Student: What surface does this minibinder cover on its target, a bacterial DUF6036 domain-containing protein?

The target sequence is: MRRVHLEHIIRAAAGVTGDNEIVVIGSQAILAQVPDPPEELTVSMEADVFPKNLLEMADAIDGALGEFSPFHDEFGYYASTVGPETAVAPEGWMQRLVPLRNENTGDAIGWCLELHDLILAKLAAGRDKDLRYCETAARTGLVDTAKLRTRIPLMTPERADLGRLYGYVERLESLRLKGPLLRGPGL

The starting binder, 65 residues long, is: MSREERRERFKERVRELIAFLRKSGEMSGKFDLDLYAAFTRALFEEIPIEPEEAAEIWREVKAEL

Structure prediction before any mutation:
């Protein structure tokens, strides 16, 4: 999805929940910080969200804006409700959220997971698609690997293997030392 | 209210919403997001339904058309 699609989801989620503040986690949170990222980082049509203040209304997002909803049928993208406990992100991630607010959000605030917290959450998940996301972000110069290293100790050890995280960050550093990849040859 | 009565009331409200969205779309040429959001907010506040069951009801009503 593109930034305007995320902005539309934020507006819709605010209207459906009555909460003017929508937390955005997962791969599409990048759109608040990098408005036009590499296409490989925009392949998901799902925005992972929850209302910041009215958590009791979270299920309404899945019900009204989720997969197979009338919203999804009309627009081809959708929201998925997640709880704040779903974010396997470094301690303090709530205070680092990046705001997205404009006319397209209907003046609602999207609180988007900061890119380096997002990268660490994906490295902790460790699925092939998550690792490819992180590698593309590093190759295209979007990732400060020193920032990743300072945040690894803030991960929850019960939910994340810190040794494995340091190993992945070392790999991302190696990709960055080879220089940025040219974006065009992906055909 | 029993779970089945709650489900049937929810389904009836969904029929109303889809009919209204269809008529609104015919008049304006676009999906009325603000109407959709306001209606669904009131619906989920009045008749709490699990999201998976709501998705089933959406599909059932869509199949009736």
């Amino acid at each position: 999805m593109r930034r305007v699609h995320l902005e539309h989801i934020i507006r819709a989620a605010a209207g459906v929940t009555g909460d003017n503040e929508i937390v955005v986690i997962g791969s599409q949170a990048i759109l608040a910080q990098v408005p036009d990222p590499p296409e490989e980082l925009t392949v998901s049509m799902e925005a992972d969200v929850f209302p910041k203040n009215l958590l009791e209304m979270a299920d309404a997002i899945d019900g009204a804006l989720g997969e197979f909803s009338p919203f999804h049928d009309e627009f081809g993208y959708y929201a998925s409700t997640v709880g704040p406990e779903t974010a396997v992100a470094p301690e303090g991630w709530m205070q680092r959220l990046v705001p997205l607010r404009n006319e397209n959000t209907g003046d609602a605030i999207g609180w988007c997971l900061e890119l380096h917290d997002l990268i660490l959450a994906k490295l902790a998940a460790g699925r092939d698609k998550d690792l490819r996301y992180c590698e593309t972000a590093a190759r295209t110069g979007l990732v400060d690997t020193a920032k990743l290293r300072t945040r690894i100790p803030l991960m929850t050890p019960e939910r994340a293997d810190l040794g494995r995280l340091y190993g992945y960050v070392e790999r991302l550093e190696s990709l960055r030392l080879k220089g940025p990849l040219l974006r065009g040859p992906g055909l | 209210m029993s779970r089945e009565e709650r489900r049937e009331r929810f389904k009836e409200r969904v029929r109303e919403l889809i009919a209204f969205l269809r008529k609104s779309g015919e008049m304006s040429g676009k999906f009325d997001l603000d109407l959709y959001a306001a209606f669904t907010r009131a619906l989920f506040e009045e008749i709490p339904i699990e999201p998976e069951e709501a998705a089933e009801i959406w599909r059932e009503v869509k199949a009736e058309l």

Tutor: It covers a mostly helical surface. The target's small Ala12, Gly15, Ala60, Gly63 and Ala64 leave room for close packing, alongside nonpolar Val16, Met57, Pro70, Phe71 and Phe75 and charged Arg11, Asp59, Asp73 and Glu74. The structures and binding effects we discuss are computed predictions, plausible but unmeasured. Each variant is made from and compared with the parent, the best design so far, and changes are always in the binder.

Student: What happens with alanine in place of Phe44 and arginine in place of Glu45?

Tutor: Both sit in the binder's second helix, Phe44 against target Ala60, Gly63 and Ala64, and Glu45 against target Met57. The variant is a far poorer predicted binder. It has no reliable modelled placement, perhaps partly because alanine cannot cover the shallow patch beneath the ring.

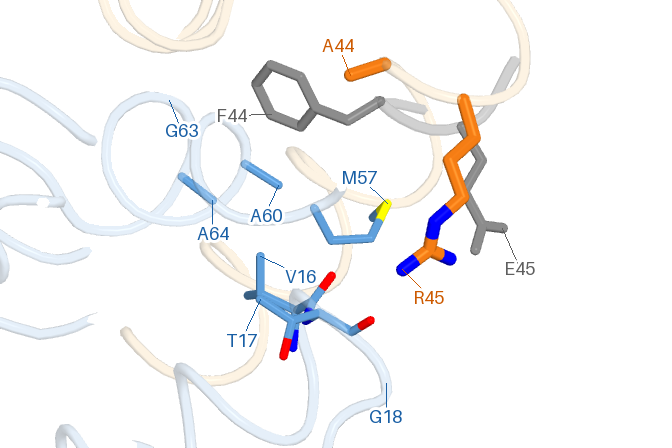
Alanine and arginine at binder positions 44 and 45, overlaid on the parent's pose near target Met57 and Ala64, with old side chains gray, new ones orange and target residues blue. Only one of the repeated predictions is pictured each time, with dashes for its possible hydrogen bonds; a bond that most other predictions lack is treated as absent in the text.

Student: And methionine in place of Phe44, with leucine in place of Pro51?

Tutor: Phe44 covers that patch, while Pro51, in the third helix, meets target Asp59 and Asp62. The pair is expected to hurt badly. The binding geometry becomes uncertain; trading two rigid side chains for flexible ones may spoil the fit.

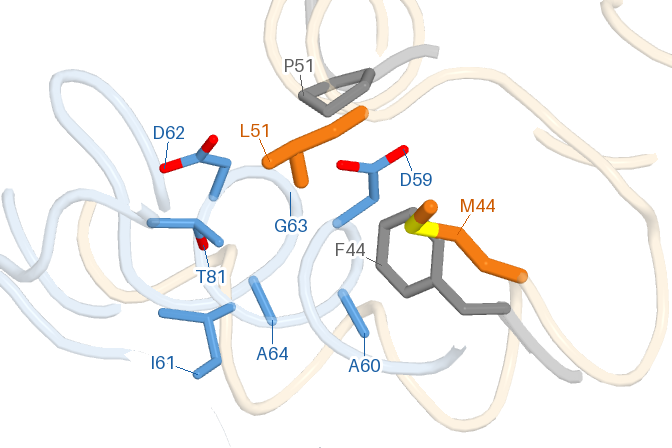
Methionine and leucine at binder positions 44 and 51, overlaid on the parent's pose near target Asp59, Asp62 and Ala64.

Student: What about glutamate in place of Asp34 and leucine in place of Trp58?

Tutor: Asp34, in the second helix, forms a salt bridge with target Arg11. Trp58, in the third, hydrogen-bonds to the target's Gly63 backbone and rests against its Pro70. This variant is predicted to bind much more weakly. Its contacts cannot be trusted, but leucine lacks the ring's hydrogen-bond donor, and the longer glutamate might misalign the salt bridge.

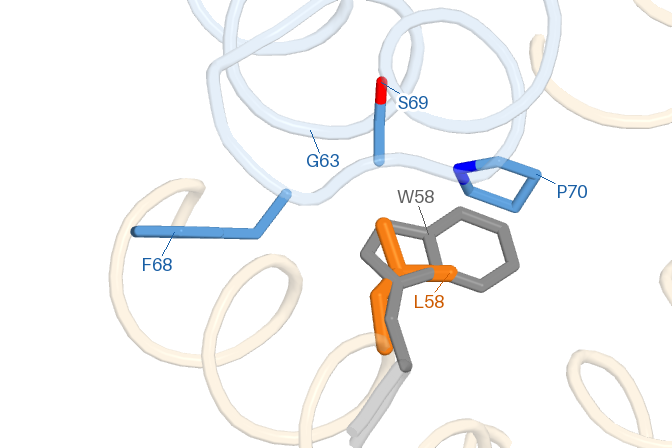
Leucine in place of binder Trp58, with target Gly63 and Pro70.

Student: Suppose we have leucine in place of Phe31, methionine in place of Leu33 and glutamate in place of Arg41?

Tutor: Phe31, in a loop, touches target Glu74 and Phe75. In the second helix, Leu33 nestles among target His8, Arg11, Ala12 and Phe71, and Arg41 lies along target Val16 and Gly18. The combination is predicted to be strongly deleterious. No dependable complex emerges, so staying nonpolar at 31 and 33 may be insufficient, or the charge reversal may be responsible.

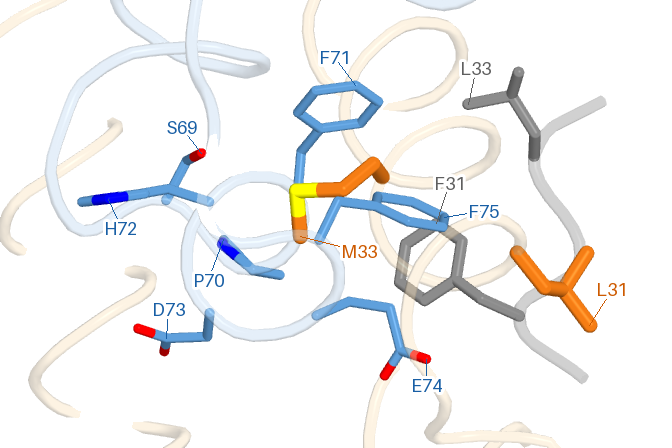
Leucine and methionine at binder positions 31 and 33, overlaid on the parent's pose near target Phe71, Glu74 and Phe75.

Student: How about tyrosine in place of Arg41, lysine in place of Glu45 and arginine in place of Lys62?

Tutor: Arg41 meets target Val16 and Gly18, Glu45 meets target Met57, and third-helix Lys62 forms a salt bridge with target Asp73. These changes are predicted to be very damaging. Without a credible placement the cause is unclear, though arginine at least preserves the charge at 62.

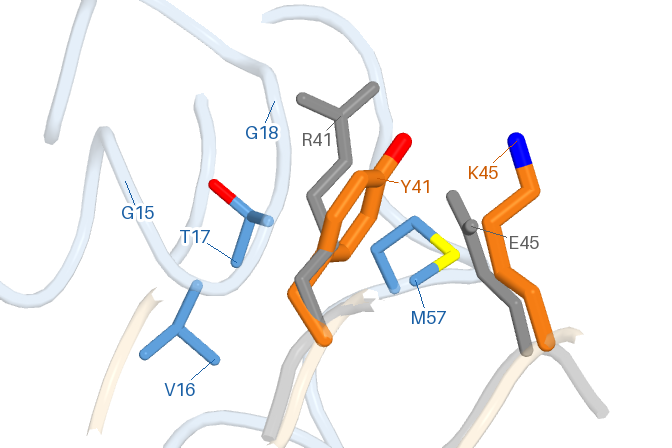
Tyrosine and lysine at binder positions 41 and 45, with target Val16, Gly18 and Met57.

Student: And valine in place of Phe44, glutamine in place of Glu45 and threonine in place of Ala54?

Tutor: The first two cover the target's shallow patch and Met57, while third-helix Ala54 just grazes target Gly63. Predicted binding is far weaker. The interface is unresolved, but valine has less reach than phenylalanine, and both valine and threonine branch near the backbone, which can strain helices.

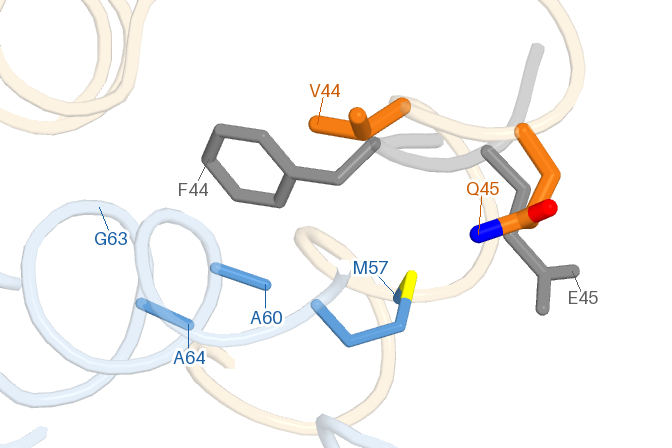
Valine and glutamine at binder positions 44 and 45, overlaid on the parent's pose near target Met57, Ala60 and Ala64.

Student: What of valine in place of both Phe31 and Leu33, threonine in place of Ala37 and alanine in place of Arg41?

Tutor: Second-helix Ala37 faces target Gly15 and Val16, and the others reach target residues including Phe75, Phe71 and Gly18. This is a much poorer predicted binder. It finds no convincing position, plausibly because three contacting side chains shrink at once.

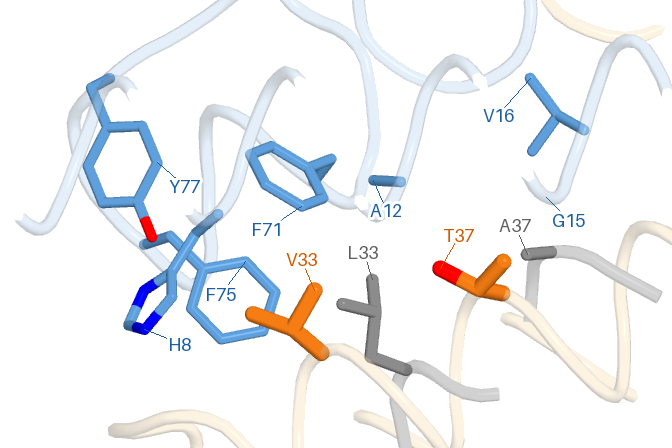
Valine and threonine at binder positions 33 and 37, with target Ala12, Val16 and Phe71.

Student: What about isoleucine in place of Tyr36 and tyrosine in place of Pro51?

Tutor: Second-helix Tyr36 hydrogen-bonds to the target's Ala64 backbone and touches its Ala64, Pro70 and Phe71. Pro51 adjoins target Asp59 and Asp62. The changes are expected to hurt greatly. New contacts are uncertain, but isoleucine cannot make that hydrogen bond, and tyrosine may crowd the proline's site.

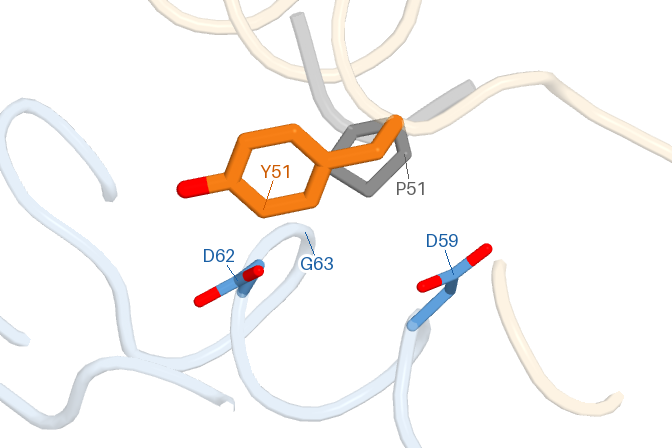
Tyrosine in place of binder Pro51, overlaid on the parent's pose near target Asp59 and Asp62.

Student: And glutamine in place of Phe31 with glutamate in place of Lys62?

Tutor: Phe31 leans on target Glu74 and Phe75, and Lys62 pairs with target Asp73. The variant is predicted to bind far more weakly. No trustworthy arrangement appears; presumably it loses aromatic packing while bringing a negative charge toward an acidic edge.

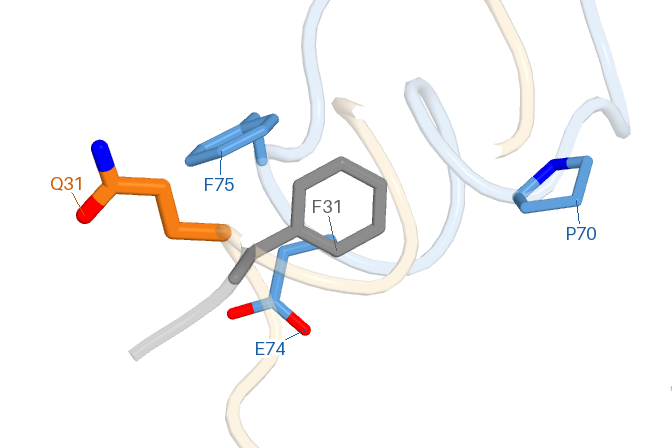
Glutamine in place of binder Phe31, overlaid on the parent's pose near target Glu74 and Phe75.

Student: How does phenylalanine in place of Leu33 fare with leucine in place of Ala37?

Tutor: Both old residues face the target helix bearing Ala12, Gly15 and Val16. The pair is predicted to be highly deleterious. The binder's placement is unreliable, and two larger side chains might hold the helices apart.

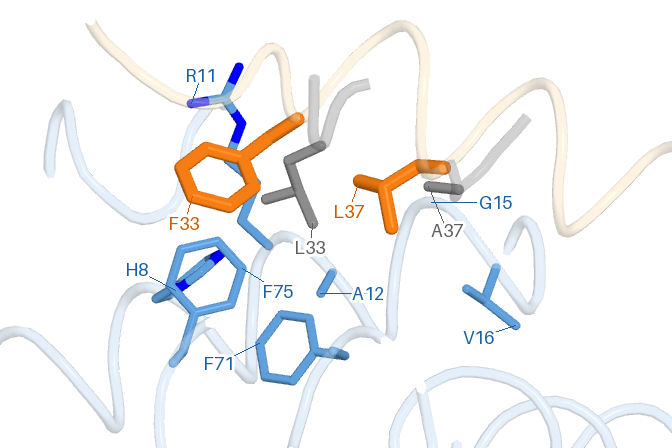
Phenylalanine and leucine at binder positions 33 and 37, with target Ala12, Gly15, Val16 and Phe71.

Student: What about tyrosine in place of Phe31, lysine in place of Glu45 and alanine in place of Pro51?

Tutor: These touch, respectively, the target's Glu74 and Phe75, its Met57, and its Asp59 and Asp62. The result is a far poorer predicted binder. There is no dependable interface to explain why or to single out one change.

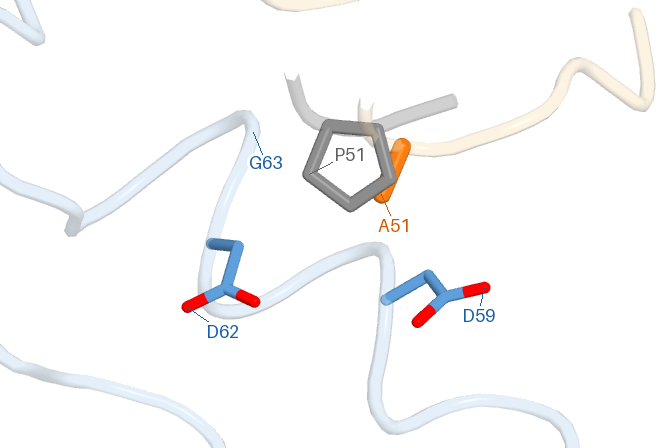
Alanine in place of binder Pro51, with target Asp59 and Asp62.

Student: And leucine in place of Ala37, methionine in place of Phe44, valine in place of Arg59 and tyrosine in place of Lys62?

Tutor: Ala37 and Phe44 face the patches around target Gly15 and Gly63, third-helix Arg59 brushes target Phe68, and Lys62 pairs with target Asp73. The set is expected to be severely damaging. Its geometry is uncertain, though crowding at 37 and losing both a ring and a salt bridge could contribute.

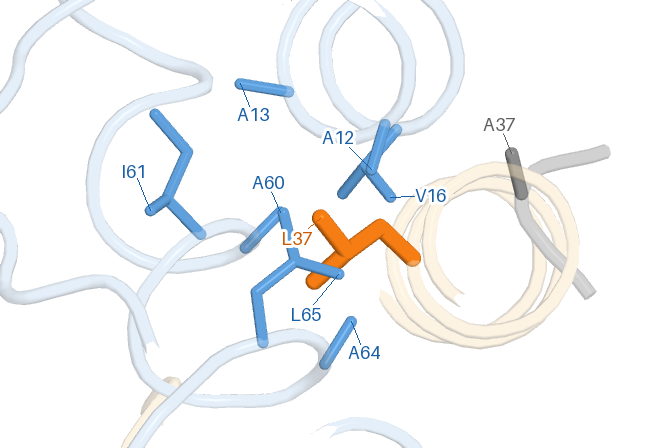
Leucine in place of binder Ala37, overlaid on the parent's pose near target Ala12, Val16 and Ala64.

Student: What happens with phenylalanine in place of Leu33 and leucine in place of Trp58?

Tutor: Leu33 sits by target Ala12 and Phe71, and Trp58 spans target Gly63 and Pro70. Binding is predicted to weaken greatly, with no settled placement. Each change also appears in another poor variant, suggesting that the original shapes matter, but neither is tested alone.

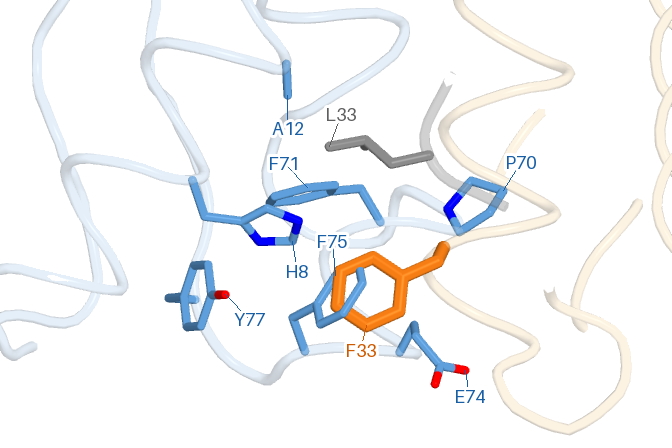
Phenylalanine in place of binder Leu33, overlaid on the parent's pose near target His8, Ala12 and Phe71.

Student: How about lysine in place of Arg6 and glutamine in place of Arg59?

Tutor: Arg6, in the first helix, has no lasting target contact, and Arg59 only brushes target Phe68. This is a better predicted binder and becomes the parent. Gln59 hydrogen-bonds to the target's Phe68 backbone, and binder Glu50 no longer sits close to the like-charged target Asp59. Both effects could help, although a contribution from Lys6 cannot be excluded.

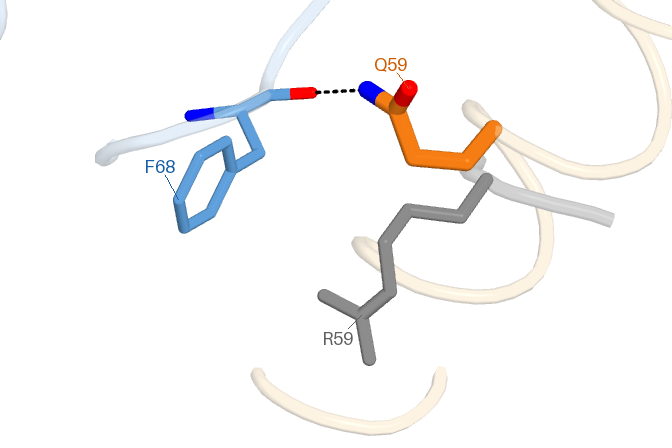
Glutamine in place of binder Arg59, with target Phe68.

Student: What of lysine in place of Gly25, valine in place of Ala37, serine in place of Ala38 and tyrosine in place of Phe39?

Tutor: Ala37 touches target Gly15 and Val16, whereas first-helix Gly25 and second-helix Ala38 and Phe39 make no consistent contact. The changes are predicted to be advantageous, and all carry forward. Lys25 forms a salt bridge with target Glu74, and Val37 adds target Ala12 to alanine's contacts, although binder Glu50 again approaches target Asp59. Valine may fill space that suits longer leucine or polar threonine less well, but none of them is tested alone.

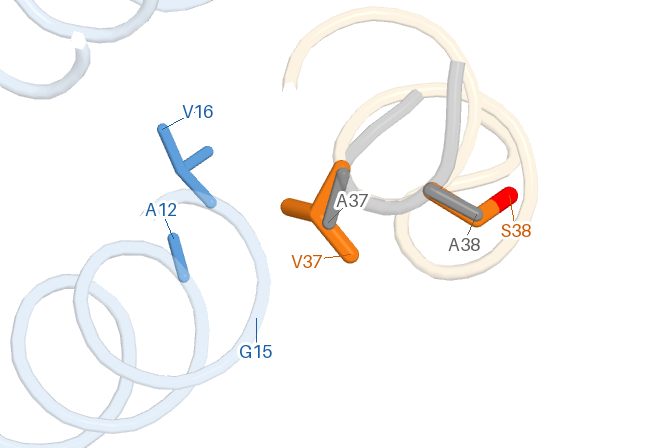
Valine and serine at binder positions 37 and 38, with target Ala12, Gly15 and Val16.

Student: And tryptophan in place of Tyr36, serine in place of Thr40, arginine in place of Ala54 and glutamate in place of Gln59?

Tutor: Tyr36 and Gln59 hydrogen-bond to the target backbone at Ala64 and Phe68, second-helix Thr40 touches target Ala64, and Ala54 grazes target Gly63. The variant is predicted to bind much more weakly, so the parent stays. Trp36 keeps the hydrogen bond but loses target Phe71, Ser40 makes only faint contact, and Glu59 loses its hydrogen bond. Arg54 now presses on target Gly63, binder Phe44 trades target Gly63 and Ala64 for Asp59, and binder Arg41 leaves target Gly18. The central packing appears to loosen.

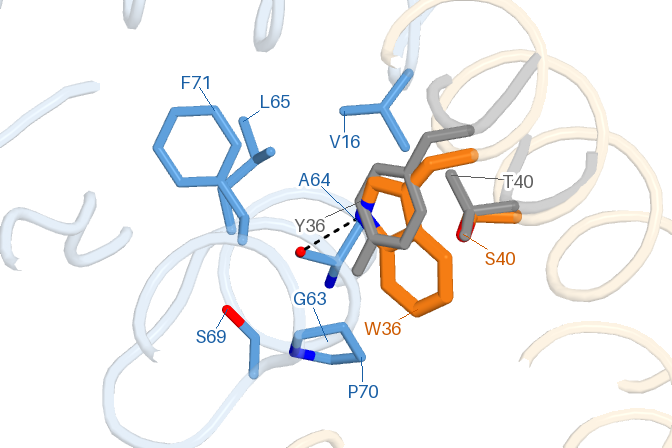
Tryptophan and serine at binder positions 36 and 40, with target Val16, Ala64, Pro70 and Phe71.

Student: What about glutamate in place of both Phe20 and Met27, and valine in place of Ile49?

Tutor: The first two lie in the first helix and Ile49 in a loop, none consistently touching the target. The changes are predicted to be about neutral and are not kept. The new residues make no regular contact either, which probably explains the tolerance.

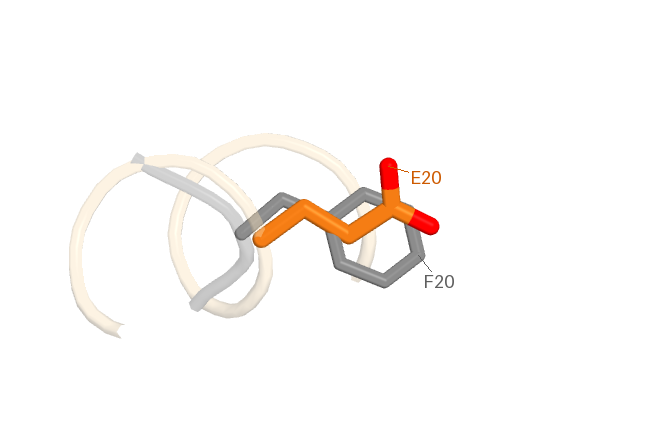
Glutamate in place of binder Phe20, with no target residue close enough to draw.

Student: And alanine in place of Val14, glutamate in place of Lys30 and leucine in place of Glu45?

Tutor: First-helix Val14 and loop residue Lys30 lack stable target contacts, while Glu45 lies against target Met57. The combination is predicted to be beneficial and is kept. Leu45 still meets Met57, probably as a more suitable nonpolar partner. The binder's Ile18, Lys25 and Lys62 also gain packing against the target's Pro70, Glu74 and Asp73, respectively, so a subtle resettling may contribute.

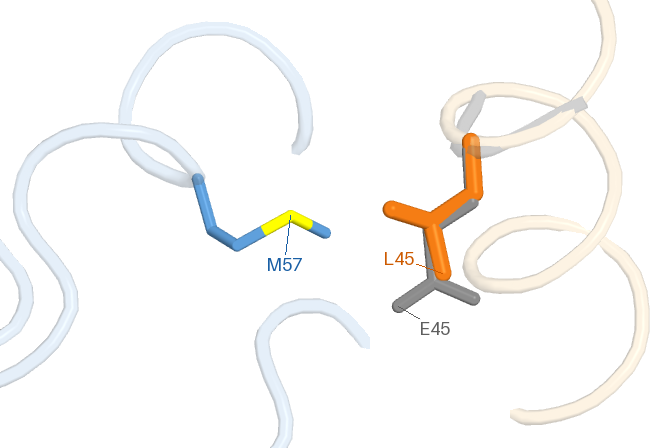
Leucine in place of binder Glu45, with target Met57.

Student: Which design comes out best overall?

Tutor: That last variant, a far better predicted binder than the start. It carries Lys6, Ala14, Lys25, Glu30, Val37, Ser38, Tyr39, Leu45 and Gln59.

Its sequence is: MSREEKRERFKERARELIAFLRKSKEMSGEFDLDLYVSYTRALFLEIPIEPEEAAEIWQEVKAEL

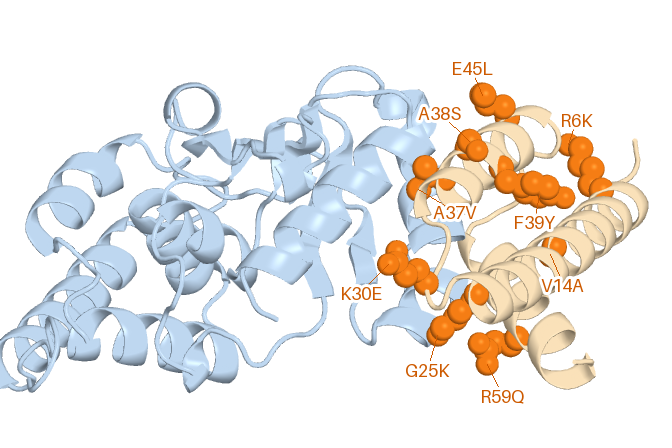
The whole final complex, with the target pale blue, the binder pale orange and side chains that differ from the start as orange spheres.

Student: So what does this target want from a binder?

Tutor: The predictions favor aromatic side chains over the target's shallow stretch from Ala60 to Pro70: the binder's Phe44 for coverage, and its Tyr36 and Trp58 for packing and backbone hydrogen bonds. They favor closely fitted nonpolar residues nearby, with binder Phe31 at target Phe75, Leu33 and Val37 around target Ala12, and Leu45 at target Met57. The binder's Thr40, Arg41 and Pro51 extend that packing.

Around the edge, they favor opposite charges, pairing binder Lys25, Asp34 and Lys62 with target Glu74, Arg11 and Asp73. Neutral Gln59 seems to suit target Phe68, though the final model shows packing there without the earlier hydrogen bond.

They disfavor variants that remove the contacting aromatic rings, put bulky residues at binder positions 33 or 37, or give up the positive charge facing target Asp73. Because every variant combines changes, each preference for a single position remains an inference.